# Designing a minibinder against polyhydroxyalkanoic acid synthase

Target, from a bacterial polyhydroxyalkanoic acid synthase: MATKSYRFEHKLDIDTALARLMPVLDSISLQYSLEKDMLAPQRVKYSRSGVDADVQVTDKEVVITVDLSWFLEKAIRSRVEDSLHKGIPPLLRS

Starting binder, 89 residues: MLLADLKELRSEIKSYKDSSNNQELFIYVQIVEYLIEQVKDSDADIAASLRSLRSLVRAAATASSKEEYRRYYRRAIDSLDRIIEKASQ

Structure prediction before any mutation:
Amino acid sequence: MATKSYRFEHKLDIDTALARLMPVLDSISLQYSLEKDMLAPQRVKYSRSGVDADVQVTDKEVVITVDLSWFLEKAIRSRVEDSLHKGIPPLLRS
Amino acid sequence: MLLADLKELRSEIKSYKDSSNNQELFIYVQIVEYLIEQVKDSDADIAASLRSLRSLVRAAATASSKEEYRRYYRRAIDSLDRIIEKASQ
Repeated sequence: MATKSYRFEHKLDIDTALARLMPVLDSISLQYSLEKDMLAPQRVKYSRSGVDADVQVTDKEVVITVDLSWFLEKAIRSRVEDSLHKGIPPLLRS
Repeated sequence: MLLADLKELRSEIKSYKDSSNNQELFIYVQIVEYLIEQVKDSDADIAASLRSLRSLVRAAATASSKEEYRRYYRRAIDSLDRIIEKASQ
């Protein structure tokens, strides 16, 4: 497995950040058949064979940690990074 | 490594022969797109075959009945086998 973490700063309260993020993350989760596991009120994990995405929201940032199998790492990592870089910041703007 | 990647893709897709959750195949559409980009400048014939495979995998991933799924799944496996044969030459 290859692991990378992506950090996105925000000035929202945690509940607002979650309210904006969760529907988008759930939609992506359904699209790729990921299993959702709420680890804490502000931490959710989405997983399937070869993919583990851990999303944690704090009062200052969203931290997304994505573990990919070796095959998926070489095939899709760039697309994952592009999607996160383009998709997460607009959700976190005031 | 095209041949090794094609064989790994085949191994992964074979586990979905009788899957009740065909949406899991969507990730393999992205893997086929990756393979197209790796080969499009060096082997246009294999690239064209991979584009046909992509359509079949996408059709299987979006199938609305078990019969439709099994048709596209079988066609996708057969297509991938032919591509592997070409790449082995």

The target site comprised a helical stretch including Phe71, Leu72, Lys74, Ala75, Ile76 and Arg79, together with Tyr32, Ser33 and Arg48. The binder met it with its first two helices and the loop between them. All structures and binding effects described here were computed, not measured. Each step altered the best design so far, called the template. Residues belong to the binder unless assigned to the target.

1. Glu8Gln removed the charge from a first-helix residue lying against target Phe71. The change was computed to be neutral and was not kept. Glutamine made the same contact, suggesting that the charge mattered little.

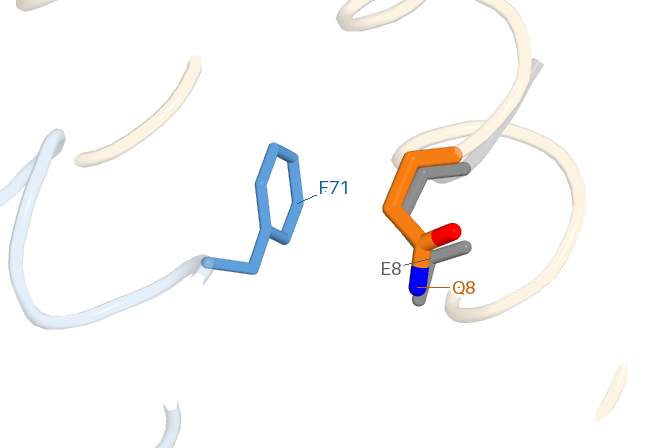
Glu8Gln beside target Phe71, with the old side chain gray, the new one orange and target residues blue. Here and below, any dashes link polar atoms that lie close in one sampled model; a bond that most other predictions lack is treated as absent in the text.

2. Phe26Ser shortened a second-helix side chain that only grazed target Gln31. Predicted binding was essentially unchanged, and the template stayed. Serine brushed target Gln31 and Ser33, while Gln30 gained a hydrogen bond to target Arg79. The ring appeared dispensable.

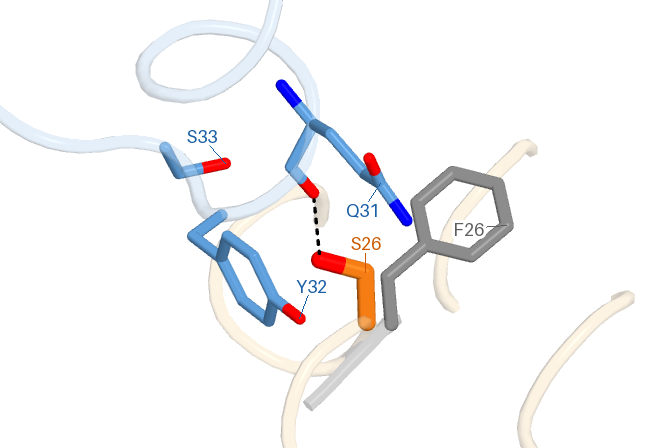
Phe26Ser with target Gln31, Tyr32 and Ser33.

3. Glu24Tyr, Phe26Leu, Tyr28Arg and Tyr34Glu altered the second helix. Glu24 had touched target Ser33 and formed a backbone hydrogen bond with target Arg48. Phe26 and Tyr28 had skimmed target Gln31 and Arg48, respectively, and Tyr34 had rested on target Lys74 and Ala75. The set was computed to be strongly unfavorable. The variant could not be placed reliably on the target, leaving the cause uncertain.

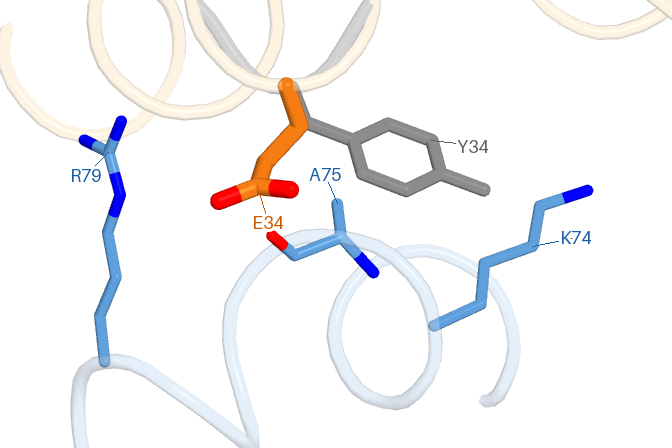
Tyr34Glu, laid onto the template's pose, with target Lys74, Ala75 and Arg79.

4. Leu9Phe, Gln30Tyr, Tyr34Glu and Gln38Glu came next. Leu9 had touched target Phe71, Gln30 had lain against and hydrogen-bonded to target Tyr32, and Tyr34 had covered target Lys74 and Ala75. Gln38 had no lasting contact. These changes were also computed to be strongly unfavorable, with no dependable binding mode. Added bulk or loss of the Tyr34 ring may have disturbed the fit.

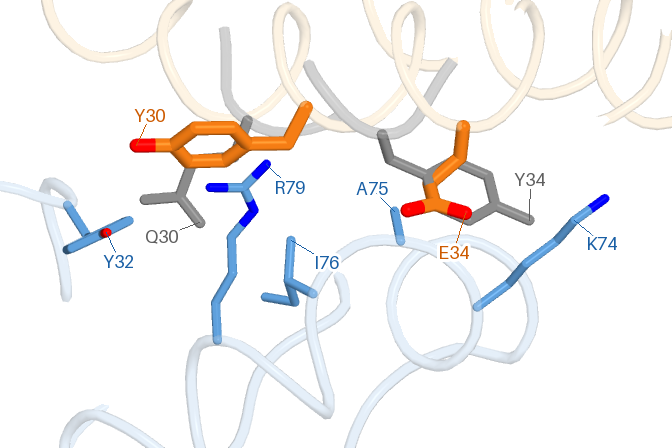
Gln30Tyr and Tyr34Glu with target Tyr32, Lys74, Ala75, Ile76 and Arg79.

5. Gln23Leu and Ile27Tyr changed two second-helix residues. Gln23 had grazed target Leu30 and Ser33, whereas Ile27 had nestled against target Leu72 and Ile76. Computation found the pair highly unfavorable and gave no trustworthy complex. Tyrosine may have been too large for that aliphatic patch, although it was not tested alone.

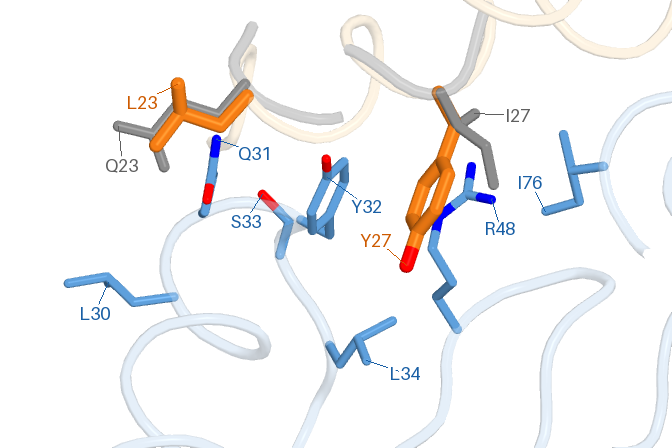
Ile27Tyr and Gln23Leu with target Leu30, Tyr32, Ser33, Arg48 and Ile76.

6. Leu9Val, Glu12Leu, Gln23Ile and Tyr34Ser spanned both helices. Leu9 and Glu12 had flanked target Phe71, Gln23 had lain near target Ser33, and Tyr34 had met target Lys74 and Ala75. The computed effect was strongly unfavorable, and the binder's position became uncertain. Shortening residues 9 and 34 plausibly removed useful nonpolar surface.

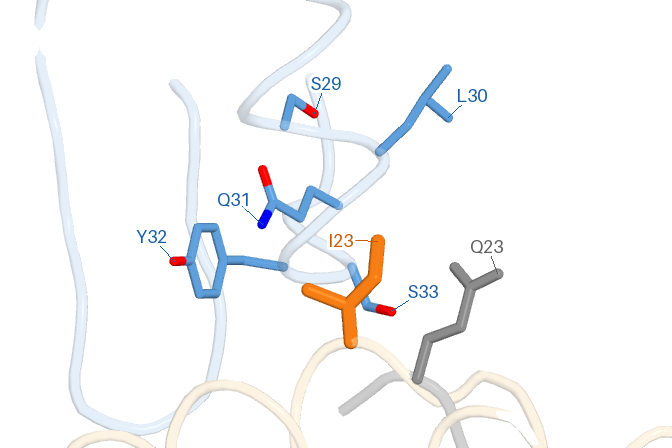
Gln23Ile, laid onto the template's pose, with target Leu30, Gln31, Tyr32 and Ser33.

7. Gln30Met and Tyr34Arg replaced the hydrogen-bond partner of target Tyr32 and the ring over target Lys74 and Ala75. Together they were computed to be unfavorable. No reliable arrangement emerged, but arginine near target Lys74 could have introduced repulsion.

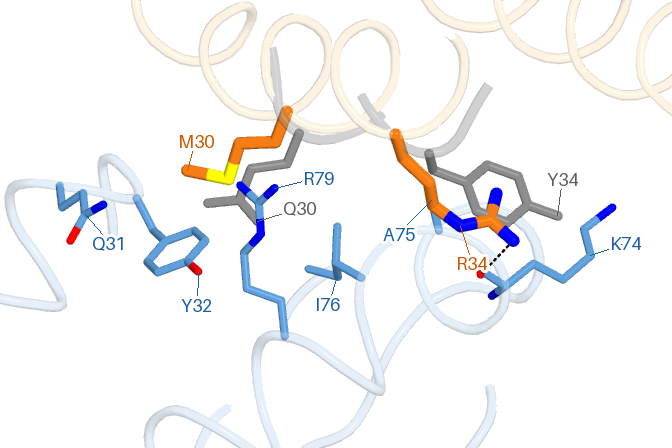
Gln30Met and Tyr34Arg with target Tyr32, Lys74, Ala75, Ile76 and Arg79.

8. Asn21Phe, Ile27Val, Gln30His and Glu33Arg were combined. Asn21, in the loop, had brushed target Ser33. Ile27 had contacted target Leu72 and Ile76, Gln30 had bonded to target Tyr32, and Glu33 had formed a salt bridge with target Arg79. The combination was computed to be unfavorable and could not be positioned with confidence. Reversing the charge opposite target Arg79 was one possible cause.

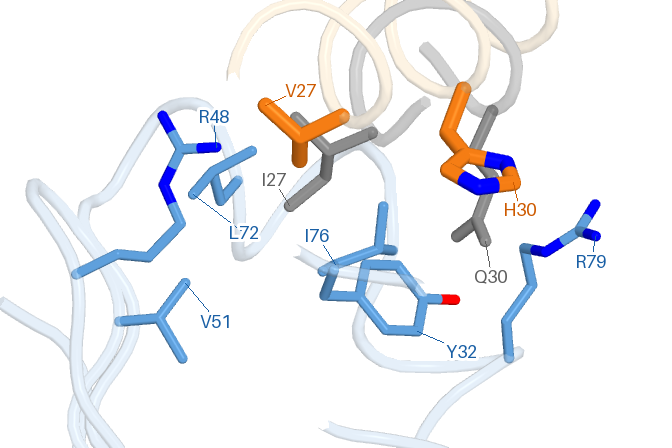
Gln30His and Ile27Val with target Tyr32, Leu72, Ile76 and Arg79.

9. Asp5Phe, Glu8Leu, Glu12Trp and Asn21His replaced three first-helix acids around target Phe71 and the loop residue near target Ser33. Asp5 had also paired with target Lys74. The result was computed to be very unfavorable, without a credible complex. The large new rings may have crowded target Phe71.

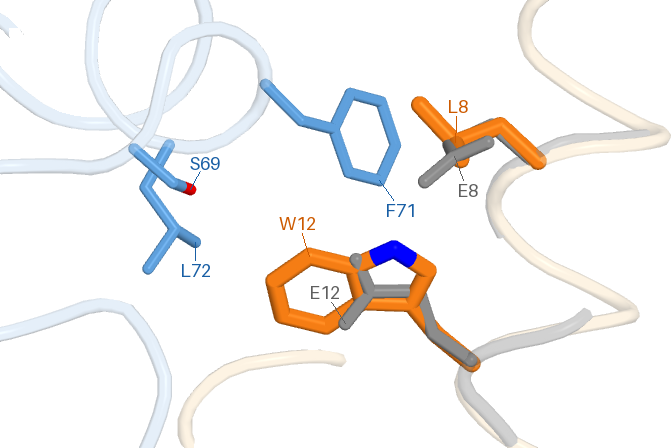
Glu12Trp and Glu8Leu, laid onto the template's pose, with target Ser69, Phe71 and Leu72.

10. Gln23His altered a residue in slight contact with target Leu30 and Ser33. Its computed effect was negligible, so the starting design remained the template. Histidine only skimmed target Ser33, apparently offering nothing new.

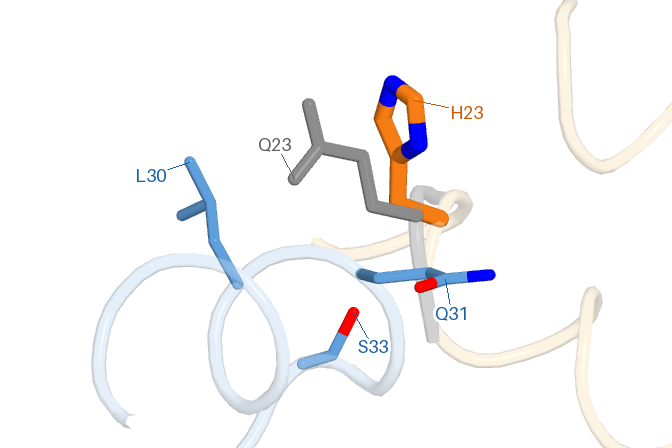
Gln23His with target Leu30, Gln31 and Ser33.

11. Glu24Lys, Phe26Ser, Gln30Leu and Tyr73Arg were made together. Glu24 had engaged target Ser33 and Arg48, Phe26 had grazed target Gln31, and Gln30 had bonded to target Tyr32. Tyr73, in the fourth helix, had no steady contact. The set was computed to be favorable and became the template. Lys24 kept the backbone hydrogen bond with target Arg48, and Arg73 remained uninvolved. Ser26 bonded to the backbone of target Gln31 and touched target Tyr32. Leu30 lay against target Tyr32, Ile76 and Arg79. Broader nonpolar contact may have outweighed the lost glutamine bond, but no single change could be credited, and Phe26Ser alone had been neutral.

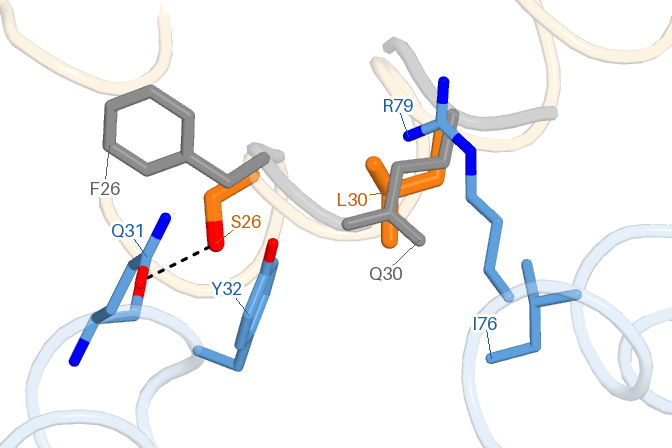
Gln30Leu and Phe26Ser with target Gln31, Tyr32, Ile76 and Arg79.

12. Ile31Val trimmed one carbon from a second-helix residue that touched target Phe71 and Leu72 in the template. This was computed to be strongly favorable and was carried forward. Valine contacted target Phe71 and Ala75, while Asp5 lost touch with target Phe71. The smaller side chain probably let the helices fit together more comfortably, though the contacts alone did not explain so large a gain.

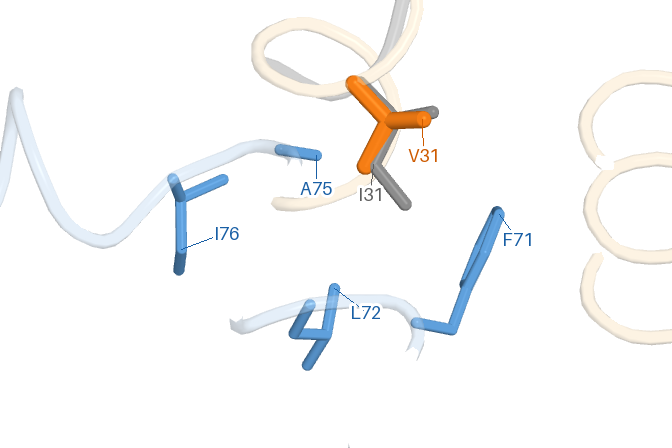
Ile31Val with target Phe71, Leu72, Ala75 and Ile76.

13. Glu12Gln neutralized a residue against target Phe71, and Gln23Glu added charge to one that skimmed target Leu30 through Ser33. The pair was computed to be unfavorable. Gln12 kept its contact and Glu23 formed a backbone hydrogen bond with target Ser33. Tyr28 also reached target Phe71, and Leu30 reached target Arg79. These added contacts left the decline unexplained.

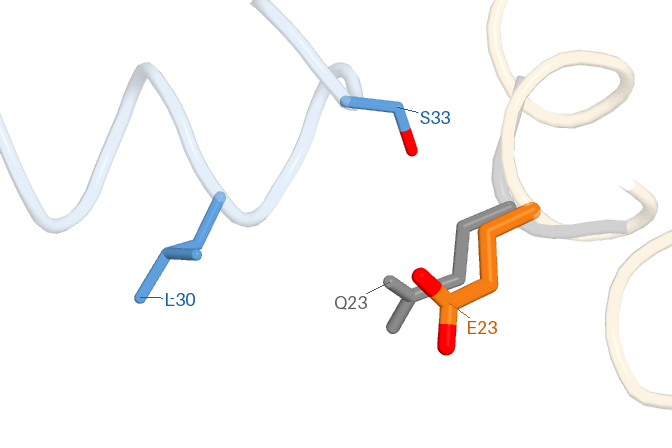
Gln23Glu with target Leu30 and Ser33.

14. Lys7Leu, Glu8Gln, Leu30Tyr and Tyr34Arg followed. Lys7 had no steady contact, Glu8 had touched target Phe71, Leu30 had leaned on target Tyr32, and Tyr34 had covered target Lys74 and Ala75. Computation rated the group unfavorable. Leu7 stayed clear, Gln8 kept its contact, and Tyr30 spread across target Tyr32, Ile76 and Arg79. Arg34 retained the tyrosine's neighbors but brought positive charge close to target Lys74. That repulsion may have outweighed gains elsewhere, including a salt bridge from Lys24 to target Glu35.

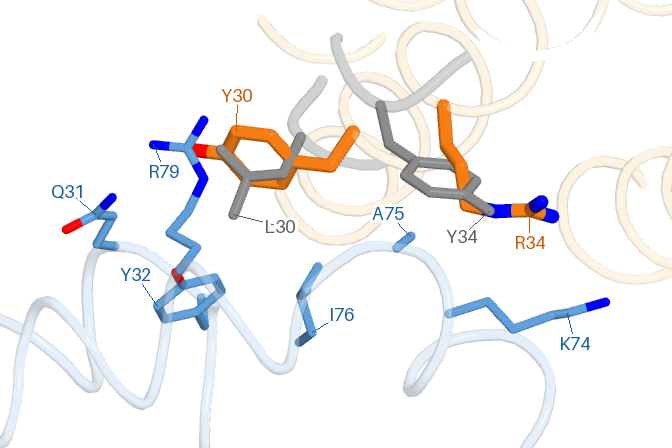
Leu30Tyr and Tyr34Arg with target Tyr32, Lys74, Ala75, Ile76 and Arg79.

15. Asp5Met and Gln23Ile replaced the salt-bridge partner of target Lys74 and the residue skimming target Leu30 through Ser33. The pair was computed to be favorable and entered the template. Met5 lay across target Trp70, Phe71, Lys74 and Ala75, and Ile23 settled against target Ser33. Glu8 gained contact with target Trp70, and Tyr28 with target Phe71. Flexible methionine plausibly buried enough surface to repay the lost salt bridge, though neither change was isolated.

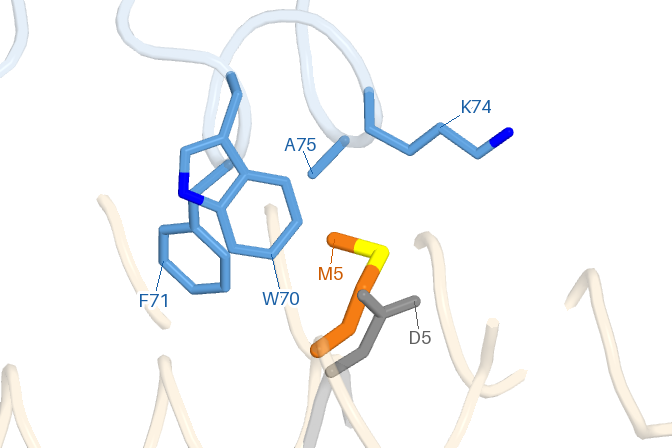
Asp5Met with target Trp70, Phe71, Lys74 and Ala75.

16. Val31Trp enlarged the residue facing target Phe71 and Ala75. The change was computed to be strongly unfavorable and was dropped. Tryptophan additionally reached target Leu72, and Met1 touched target Trp70. However, Leu9 and Glu12 lost target Phe71, and Glu8 lost target Trp70. The bulky ring probably displaced the first helix, consistent with limited room at position 31.

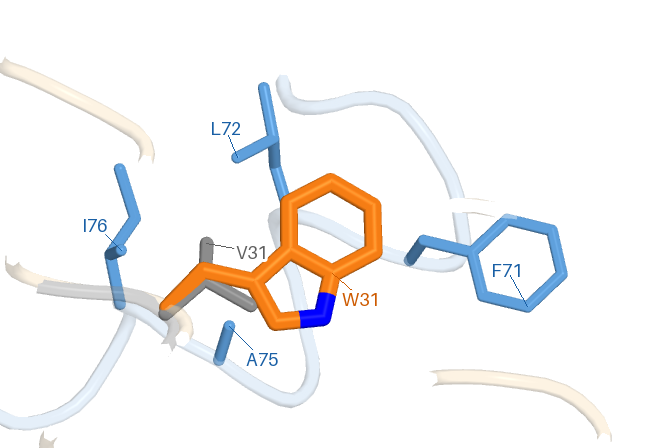
Val31Trp with target Phe71, Leu72, Ala75 and Ile76.

The best design came from step 15 and carried Asp5Met, Gln23Ile, Glu24Lys, Phe26Ser, Gln30Leu, Ile31Val and Tyr73Arg. Its predicted binding was far more favorable than that of the starting design, and its interface was modelled with confidence.

Final binder: MLLAMLKELRSEIKSYKDSSNNIKLSIYVLVVEYLIEQVKDSDADIAASLRSLRSLVRAAATASSKEEYRRYRRRAIDSLDRIIEKASQ

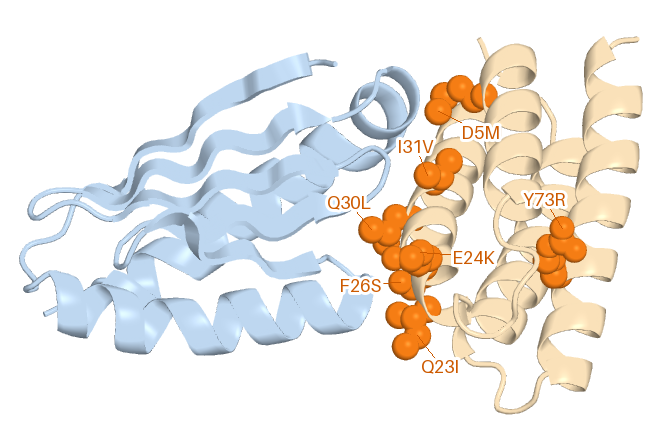
The final complex, with the target pale blue, the binder pale orange and side chains that differ from the start as orange spheres.

The predictions favored a close, largely nonpolar fit around target Phe71, surrounded by Met5, Glu8, Leu9, Glu12, Tyr28 and Val31. The clearest preference was for a small hydrophobic residue at position 31, where valine surpassed both isoleucine and tryptophan. Evidence from combined changes supported flexible methionine at 5 beside target Trp70, and aliphatic residues at 23, 27 and 30 along target Ser33, Leu72, Ile76 and Tyr32. Polar contacts completed the modelled interface, with Glu33 pairing with target Arg79 and Tyr16, Lys24 and Tyr28 hydrogen-bonding to target Arg48. Every variant lacking Tyr34 or Ile27 was computed to be unfavorable, although neither was replaced alone. The predictions argued against bulk at 31 and, less firmly, against large rings crowding target Phe71 from the first helix or positive charge facing target Lys74 and Arg79.